The target was a nuclear transport factor 2 family protein from Mycobacteriaceae, possibly a single domain of it. The site was a largely hydrophobic surface of strands, flanking helices and loops, and the binder was a 94-residue, three-helix miniprotein. All structures and binding changes here came from computation, not from the lab.

Target sequence: MSTAISDETAVRNLISSYAHAADDGDGDALAELFVDGGDGIQSLGLSIKGTDKLAALIKGIYDANLKHLQINSVIDIDGDTASAVSDLVVQAVVPDAGWQTIAQGRYHDDMVRKVGRWQFVKREIVWHRATPSEVADQLRELMAGGA

Starting binder: SDAAAIIEFFKLMALVEQIKWMFEDAIDSIDDLEQKIELLELMDAAAKRLLRLLRRRLRKSKDPDFKEFYRAMIKEVKKNRRDIRRELRKARRR

Folding the sequences together gives this model.
Amino acid sequence: MSTAISDETAVRNLISSYAHAADDGDGDALAELFVDGGDGIQSLGLSIKGTDKLAALIKGIYDANLKHLQINSVIDIDGDTASAVSDLVVQAVVPDAGWQTIAQGRYHDDMVRKVGRWQFVKREIVWHRATPSEVADQLRELMAGGA
Amino acid sequence: SDAAAIIEFFKLMALVEQIKWMFEDAIDSIDDLEQKIELLELMDAAAKRLLRLLRRRLRKSKDPDFKEFYRAMIKEVKKNRRDIRRELRKARRR
């Protein structure tokens, strides 16, 4: 029996709920968004999975007062499975500069519906691909900078 | 501060990804041998400096999950640097 909202709306709410839980430092709420036994959050070949590790990750980044902004979500739903690609912009307060974008990229999501509830099987972060000229400038800055 | 370390963590993750994509995507599109060598030399030097920064952050990090991420970043940059140096040797032989 269908609820008051469509599967697409429920999937978009799942995606938004992740950002809220992450920004609020609510590790338990974030962990509940992931299916048991799934692949968790992935980046750079590393998987953070399981309730305790997911919750600890989110609690560990809370002090930076981050804002995860997700836009341009493209969602594909096939029965009880879904995938999505969303743009991500991470902002934080940088001393003497105010709110700044500190990272950006794309989420690649796999999701499943069980007992009327959508959950992430996997959420992969792929960081932004700058142009060759922009990356060369960033590398030159790294080579010139302190530390 | 914890906030500054977290901000740097995100910036370092993004930078590690950019070196990977530059090598995989951009290098093959450069036809000029001198430009290719110059870019590869810059990438090799940058990877060396990045490894130094990542190793320092791994030593100073108290959070076990951040440590796991720093180890993963180090592994990825080491792999990319080996590939960069292989391509540099090939380019210099031409």

Each round mutated the best design so far, called the parent.

## Round 1: position 66

The first mutation was phenylalanine 66 to isoleucine, in the binder's third helix, where the ring had rested on target Ile61. The prediction placed it below the parent. Ile66 made no lasting target contact, and binder Leu42 lost its packing too. The shorter, branched side chain probably could not reach Ile61.

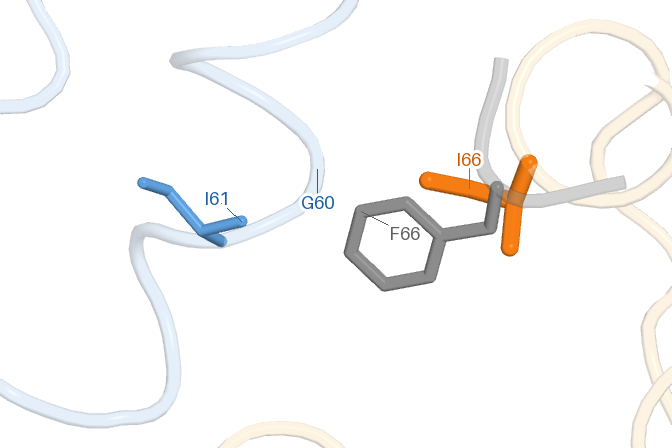
Phenylalanine 66 to isoleucine near target Gly60 and Ile61, with the old side chain gray, the new one orange and target residues blue. These views use one predicted model apiece and draw its polar contacts as dashes; the text goes by what most predictions agree on, which may be fewer bonds.

## Round 2: positions 68 and 73

Glutamate 68 to arginine came with methionine 73 to serine, both in helix 3. Glu68 had formed a salt bridge with target Lys53, while Met73 had grazed target Leu44. Relative to the parent, predicted binding was far worse. No reliable pose emerged, so there were no new contacts to read. Repulsion from Lys53 was plausible, but the serine could also have contributed.

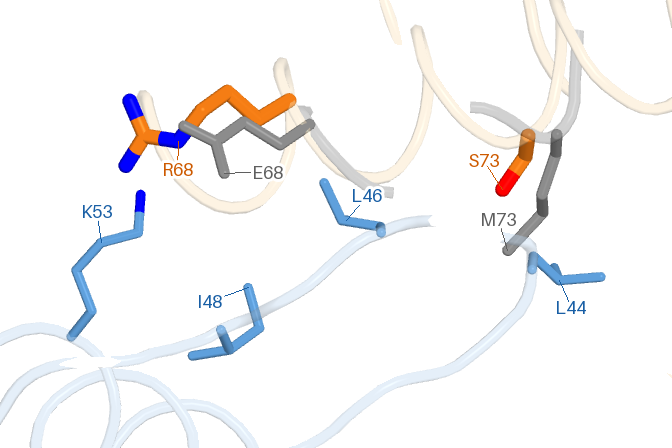
Glutamate 68 to arginine and methionine 73 to serine, laid onto the parent's pose beside target Leu44 and Lys53.

## Round 3: positions 21 and 65

This round paired tryptophan 21 to alanine in helix 1 with aspartate 65 to glutamate in helix 3. Trp21 had lain against target Arg129, and Asp65 had made a salt bridge to target Lys53. With both in place, the modelled binder appeared to roughly match the parent. Ala21 still touched Arg129, and Glu65 traded the salt bridge for packing on target Lys53, Ala56 and Leu57. Either the ring and the bridge mattered little, or the changes offset each other.

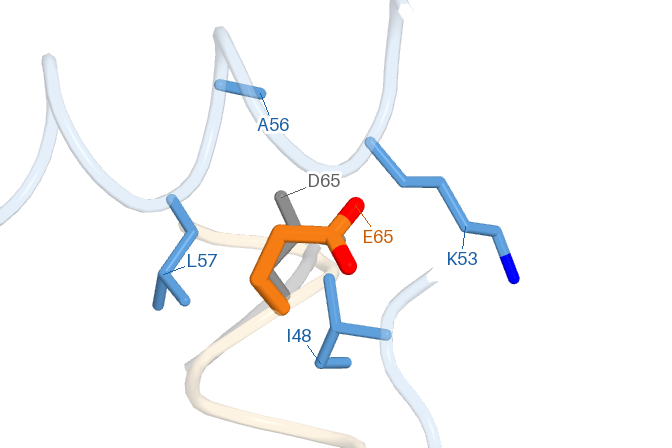
Aspartate 65 to glutamate beside target Lys53, Ala56 and Leu57.

## Round 4: position 10

Phenylalanine 10 to leucine altered a helix 1 residue nestled among target Ile61, Leu66, Ile102 and Trp127. This variant's predicted binding was weaker than the parent's. Leu10 kept Leu66 and Ile102 but lost Ile61 and Trp127. Leucine was greasy enough, but apparently lacked the shape to span this hydrophobic pocket.

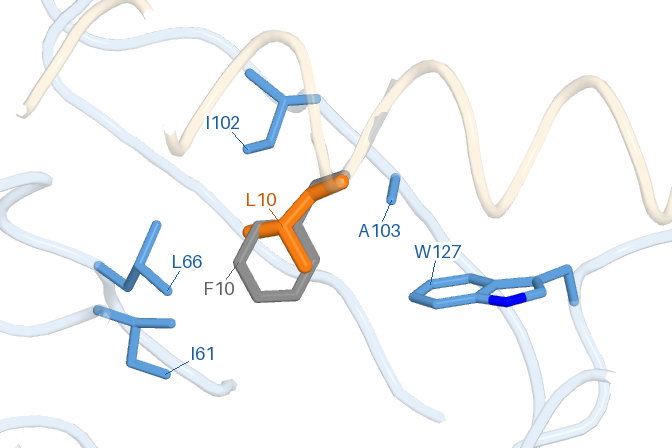
Phenylalanine 10 to leucine among target Ile61, Leu66, Ile102 and Trp127.

## Round 5: positions 7 and 22

Isoleucine 7 to leucine and methionine 22 to leucine both fell in helix 1. Ile7 had touched target Ala92 and Ile102, and Met22 target Pro132 and Val135. The prediction put the pair about level with the parent. Leu7 kept only Ile102, while Leu22 kept both partners. These conservative swaps presumably preserved enough hydrophobic contact.

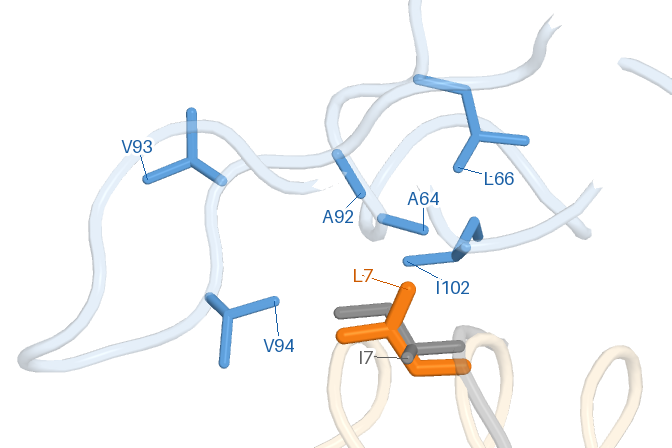
Isoleucine 7 to leucine near target Ala92 and Ile102.

## Round 6: positions 7 and 21

Isoleucine 7 to leucine returned, now with tryptophan 21 to phenylalanine. The old residues had contacted target Ala92 and Ile102, and target Arg129, respectively. Against the parent, the pair was expected to bind far worse. Leu7 again held only Ile102, Phe21 stayed on Arg129, and binder Arg49 lost a hydrogen bond to the backbone of target Leu142. The contacts did not explain so large a drop, especially as Leu7 and Ala21 had each been tolerated in other pairings.

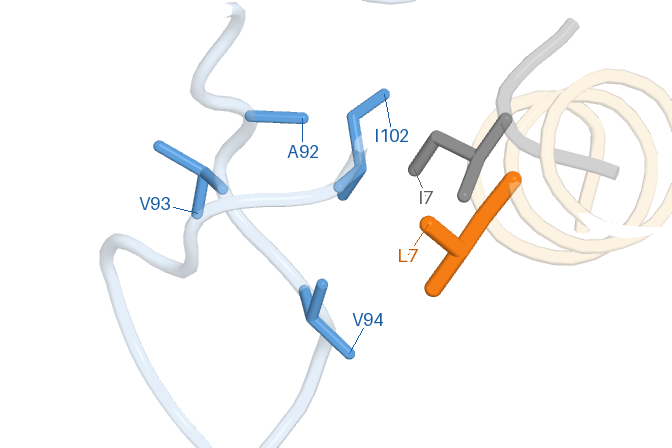
Isoleucine 7 to leucine alongside target Ala92, Val94 and Ile102.

## Round 7: position 18

Glutamine 18 to asparagine shortened a helix 1 side chain that had leaned on target Val135. With it, the modelled binder outbound the parent by a wide margin and became the new parent. Asn18 kept Val135, packed on target Ala130, and hydrogen-bonded to the backbone of target His128 and Ala130. Binder Asp65 also gained a hydrogen bond to the backbone of target Leu57. Removing one methylene probably set the amide at the right distance from the 128–130 loop, with less flexibility to give up on binding.

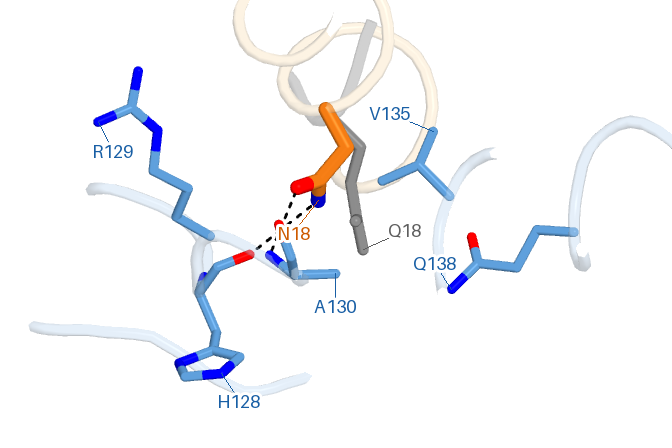
Glutamine 18 to asparagine beside target His128, Ala130 and Val135.

## Round 8: positions 66 and 68

Phenylalanine 66 to tryptophan was combined with glutamate 68 to arginine. Phe66 had sat on target Ile61, and Glu68 had paired with target Lys53. Computed binding was much weaker than the parent's. Trp66 still reached Ile61, but Arg68 put a positive charge beside Lys53, and binder Asp65 lost its hold on target Leu57. Two large drops with Arg68 pointed toward charge repulsion, though it was never tested alone.

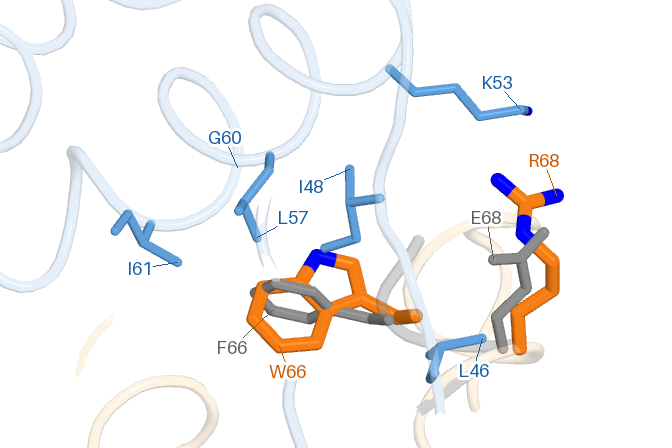
Phenylalanine 66 to tryptophan and glutamate 68 to arginine near target Lys53, Leu57 and Ile61.

## Round 9: positions 49 and 63

Next came arginine 49 to lysine in helix 2 and aspartate 63 to asparagine in the loop before helix 3. Arg49 had packed on target Leu142 and Met143 and hydrogen-bonded to the Leu142 backbone. Binder Asp63 had only brushed target Ala56 and Gly60. The prediction placed this pair above the parent, and both mutations were carried forward. Lys49 preserved the arginine's contacts, while Asn63 gained a hydrogen bond to the Ala56 backbone and binder Phe66 added target Leu57 and Gly60. An amide can donate to a backbone carbonyl where a carboxylate cannot, which may have helped, but neither mutation was isolated.

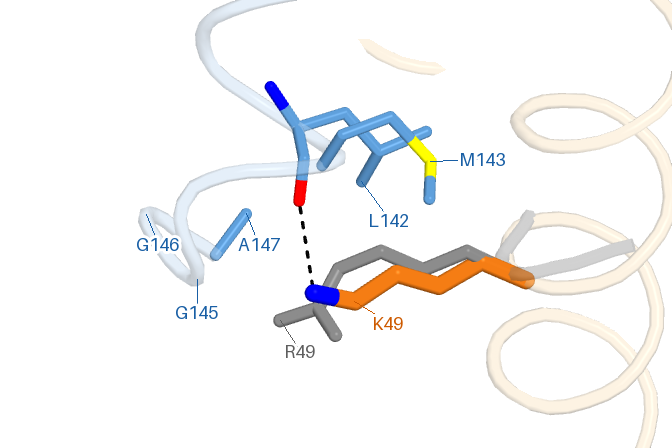
Arginine 49 to lysine near target Leu142, Met143 and Gly145.

## Round 10: positions 22 and 65

Methionine 22 to leucine was tried with aspartate 65 to valine. Met22 had covered target Pro132 and Val135. Asp65 now lay against target Ile48, Lys53 and Leu57, with a hydrogen bond to the Leu57 backbone. Relative to the parent, predicted binding was better, and both mutations were kept. Leu22 and Val65 retained their predecessors' packing partners, though the hydrogen bond went. Valine plausibly suited these greasy neighbours better than a charged group did. Leu22 had been part of a neutral pair earlier, but its share here remained unknown.

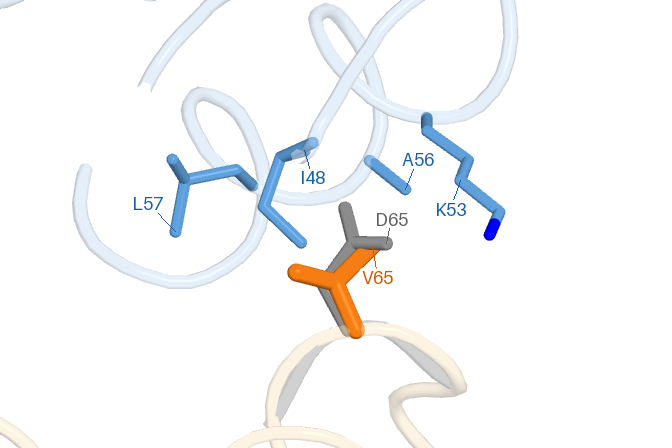
Aspartate 65 to valine beside target Ile48, Lys53 and Leu57.

## Round 11: positions 7 and 15

Isoleucine 7 to tyrosine and leucine 15 to glutamate both changed helix 1. Ile7 had touched target Ala92 and Ile102, and Leu15 target Gln138. With these in place, the modelled binder fell far short of the parent. Tyr7 exchanged Ala92 for target Val94, Glu15 made no consistent contact, and binder Phe10, Lys11 and Ala14 each lost a partner. The bulky ring, the new charge or both may have unseated the helix.

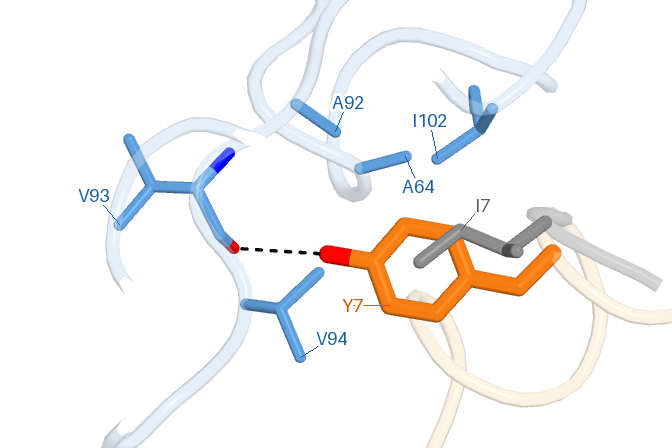
Isoleucine 7 to tyrosine near target Ala92, Val94 and Ile102.

## Round 12: positions 68 and 72

Glutamate 68 to valine accompanied alanine 72 to glutamate in helix 3. Glu68 had bridged to target Lys53, and Ala72 had touched target Leu46. Predicted binding was about on par with the parent's, and the parent stayed. Both new side chains packed on Leu46. The salt bridge thus seemed dispensable, at least with new packing to replace it.

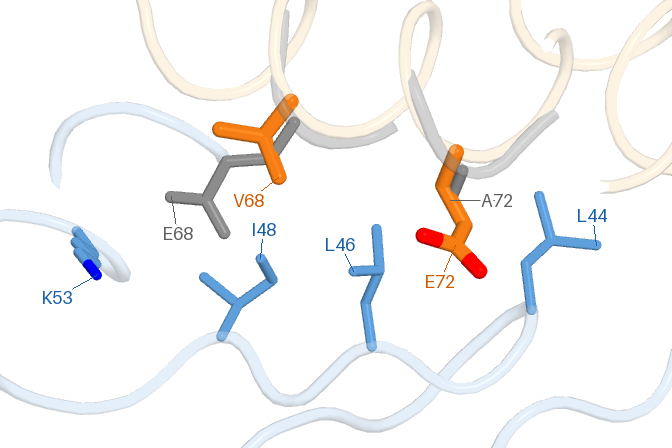
Glutamate 68 to valine and alanine 72 to glutamate near target Leu46 and Lys53.

## Round 13: position 69

Phenylalanine 69 to valine removed a helix 3 ring lying across target Ser43, Leu46 and Ile48. The prediction left it roughly level with the parent, so it was not kept. Val69 touched only Leu46, while binder Glu68 added packing on target Lys53. The ring's extra contacts apparently contributed little.

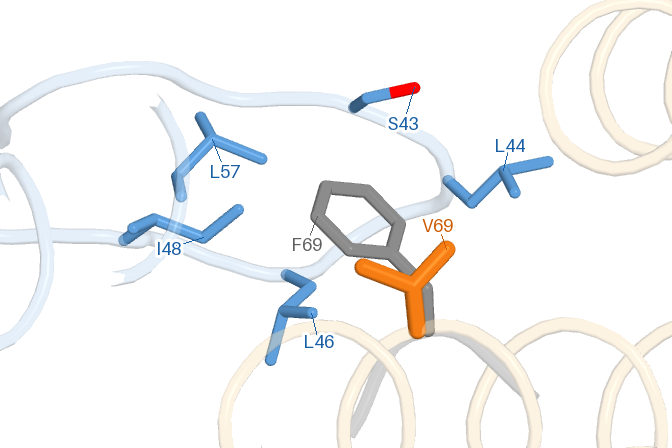
Phenylalanine 69 to valine beside target Ser43, Leu46 and Ile48.

## Round 14: position 24

Glutamate 24 to aspartate trimmed a helix 1 residue that had only skimmed target Arg129. The variant was expected to bind about the same as the parent, which again stayed. Asp24 had no persistent target contact, so this peripheral position probably had little to lose.

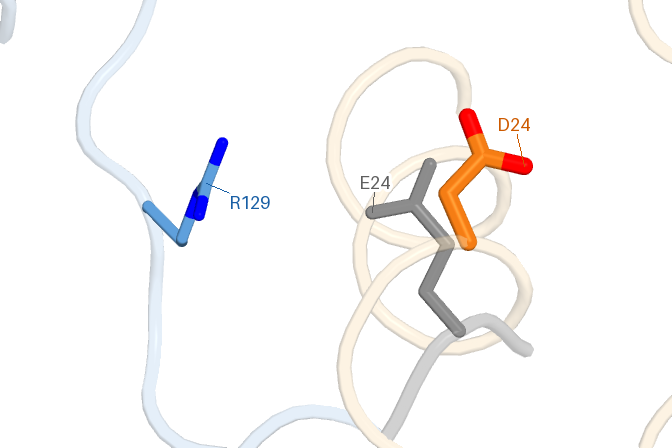
Glutamate 24 to aspartate near target Arg129.

## Round 15: positions 10 and 69

Phenylalanine 10 to tryptophan was paired with phenylalanine 69 to tyrosine. Phe10 had contacted target Ile61, Leu66, Ile102, Ala103 and Trp127, and Phe69 target Ser43, Leu46 and Ile48. With both mutations, the modelled binder underperformed the parent. Tyr69 broadened its packing and hydrogen-bonded to Ser43. Trp10 gained target Leu57 but lost Ile61, Ile102 and Ala103, and binder Glu17 lost its hydrogen bond to the Trp127 backbone. A poor fit of the larger ring at position 10 seemed the likelier cause, though the pairing left that unproven.

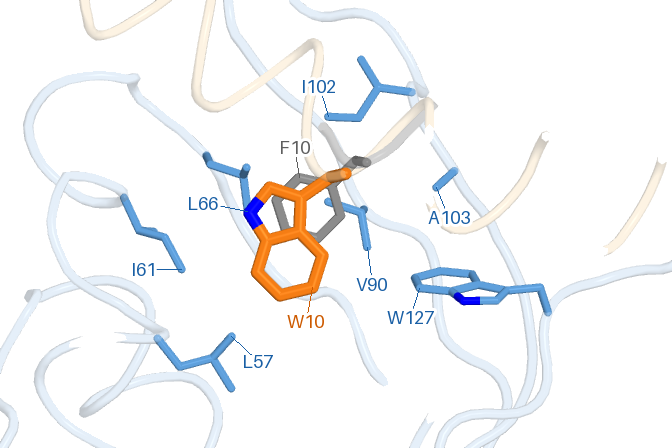
Phenylalanine 10 to tryptophan among target Leu57, Ile61, Leu66, Ile102 and Trp127.

## The overall best design

The round 10 design finished best, with a confidently modelled interface and far better predicted binding than the start. It carried Asn18, Leu22, Lys49, Asn63 and Val65.

Final binder: SDAAAIIEFFKLMALVENIKWLFEDAIDSIDDLEQKIELLELMDAAAKKLLRLLRRRLRKSKNPVFKEFYRAMIKEVKKNRRDIRRELRKARRR

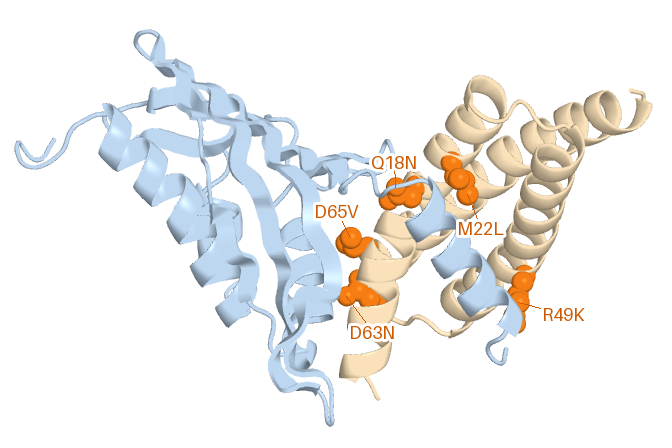
The final complex, with the target pale blue, the binder pale orange and side chains that differ from the start as orange spheres.

The predictions favored a well-fitted hydrophobic interface with short amides placed against the target's backbone. The clearest preferences, each backed by a single mutation, were asparagine at binder position 18 for the target's 128–130 loop, phenylalanine at 10 for the pocket between target Ile61 and Trp127, and phenylalanine at 66 against Ile61. Paired mutations supported binder Asn63 near target Ala56, Val65 against target Ile48 and Leu57, Leu22 on target Pro132 and Val135, and Lys49 by target Leu142. Binder positions 24, 69 and 72 looked more forgiving.

The predictions argued against branched aliphatic replacements for binder Phe10 and Phe66. With less certainty, they disfavored tryptophan at either position, a positive charge at 68 facing target Lys53, and the pairings of Tyr7 with Glu15 and Leu7 with Phe21.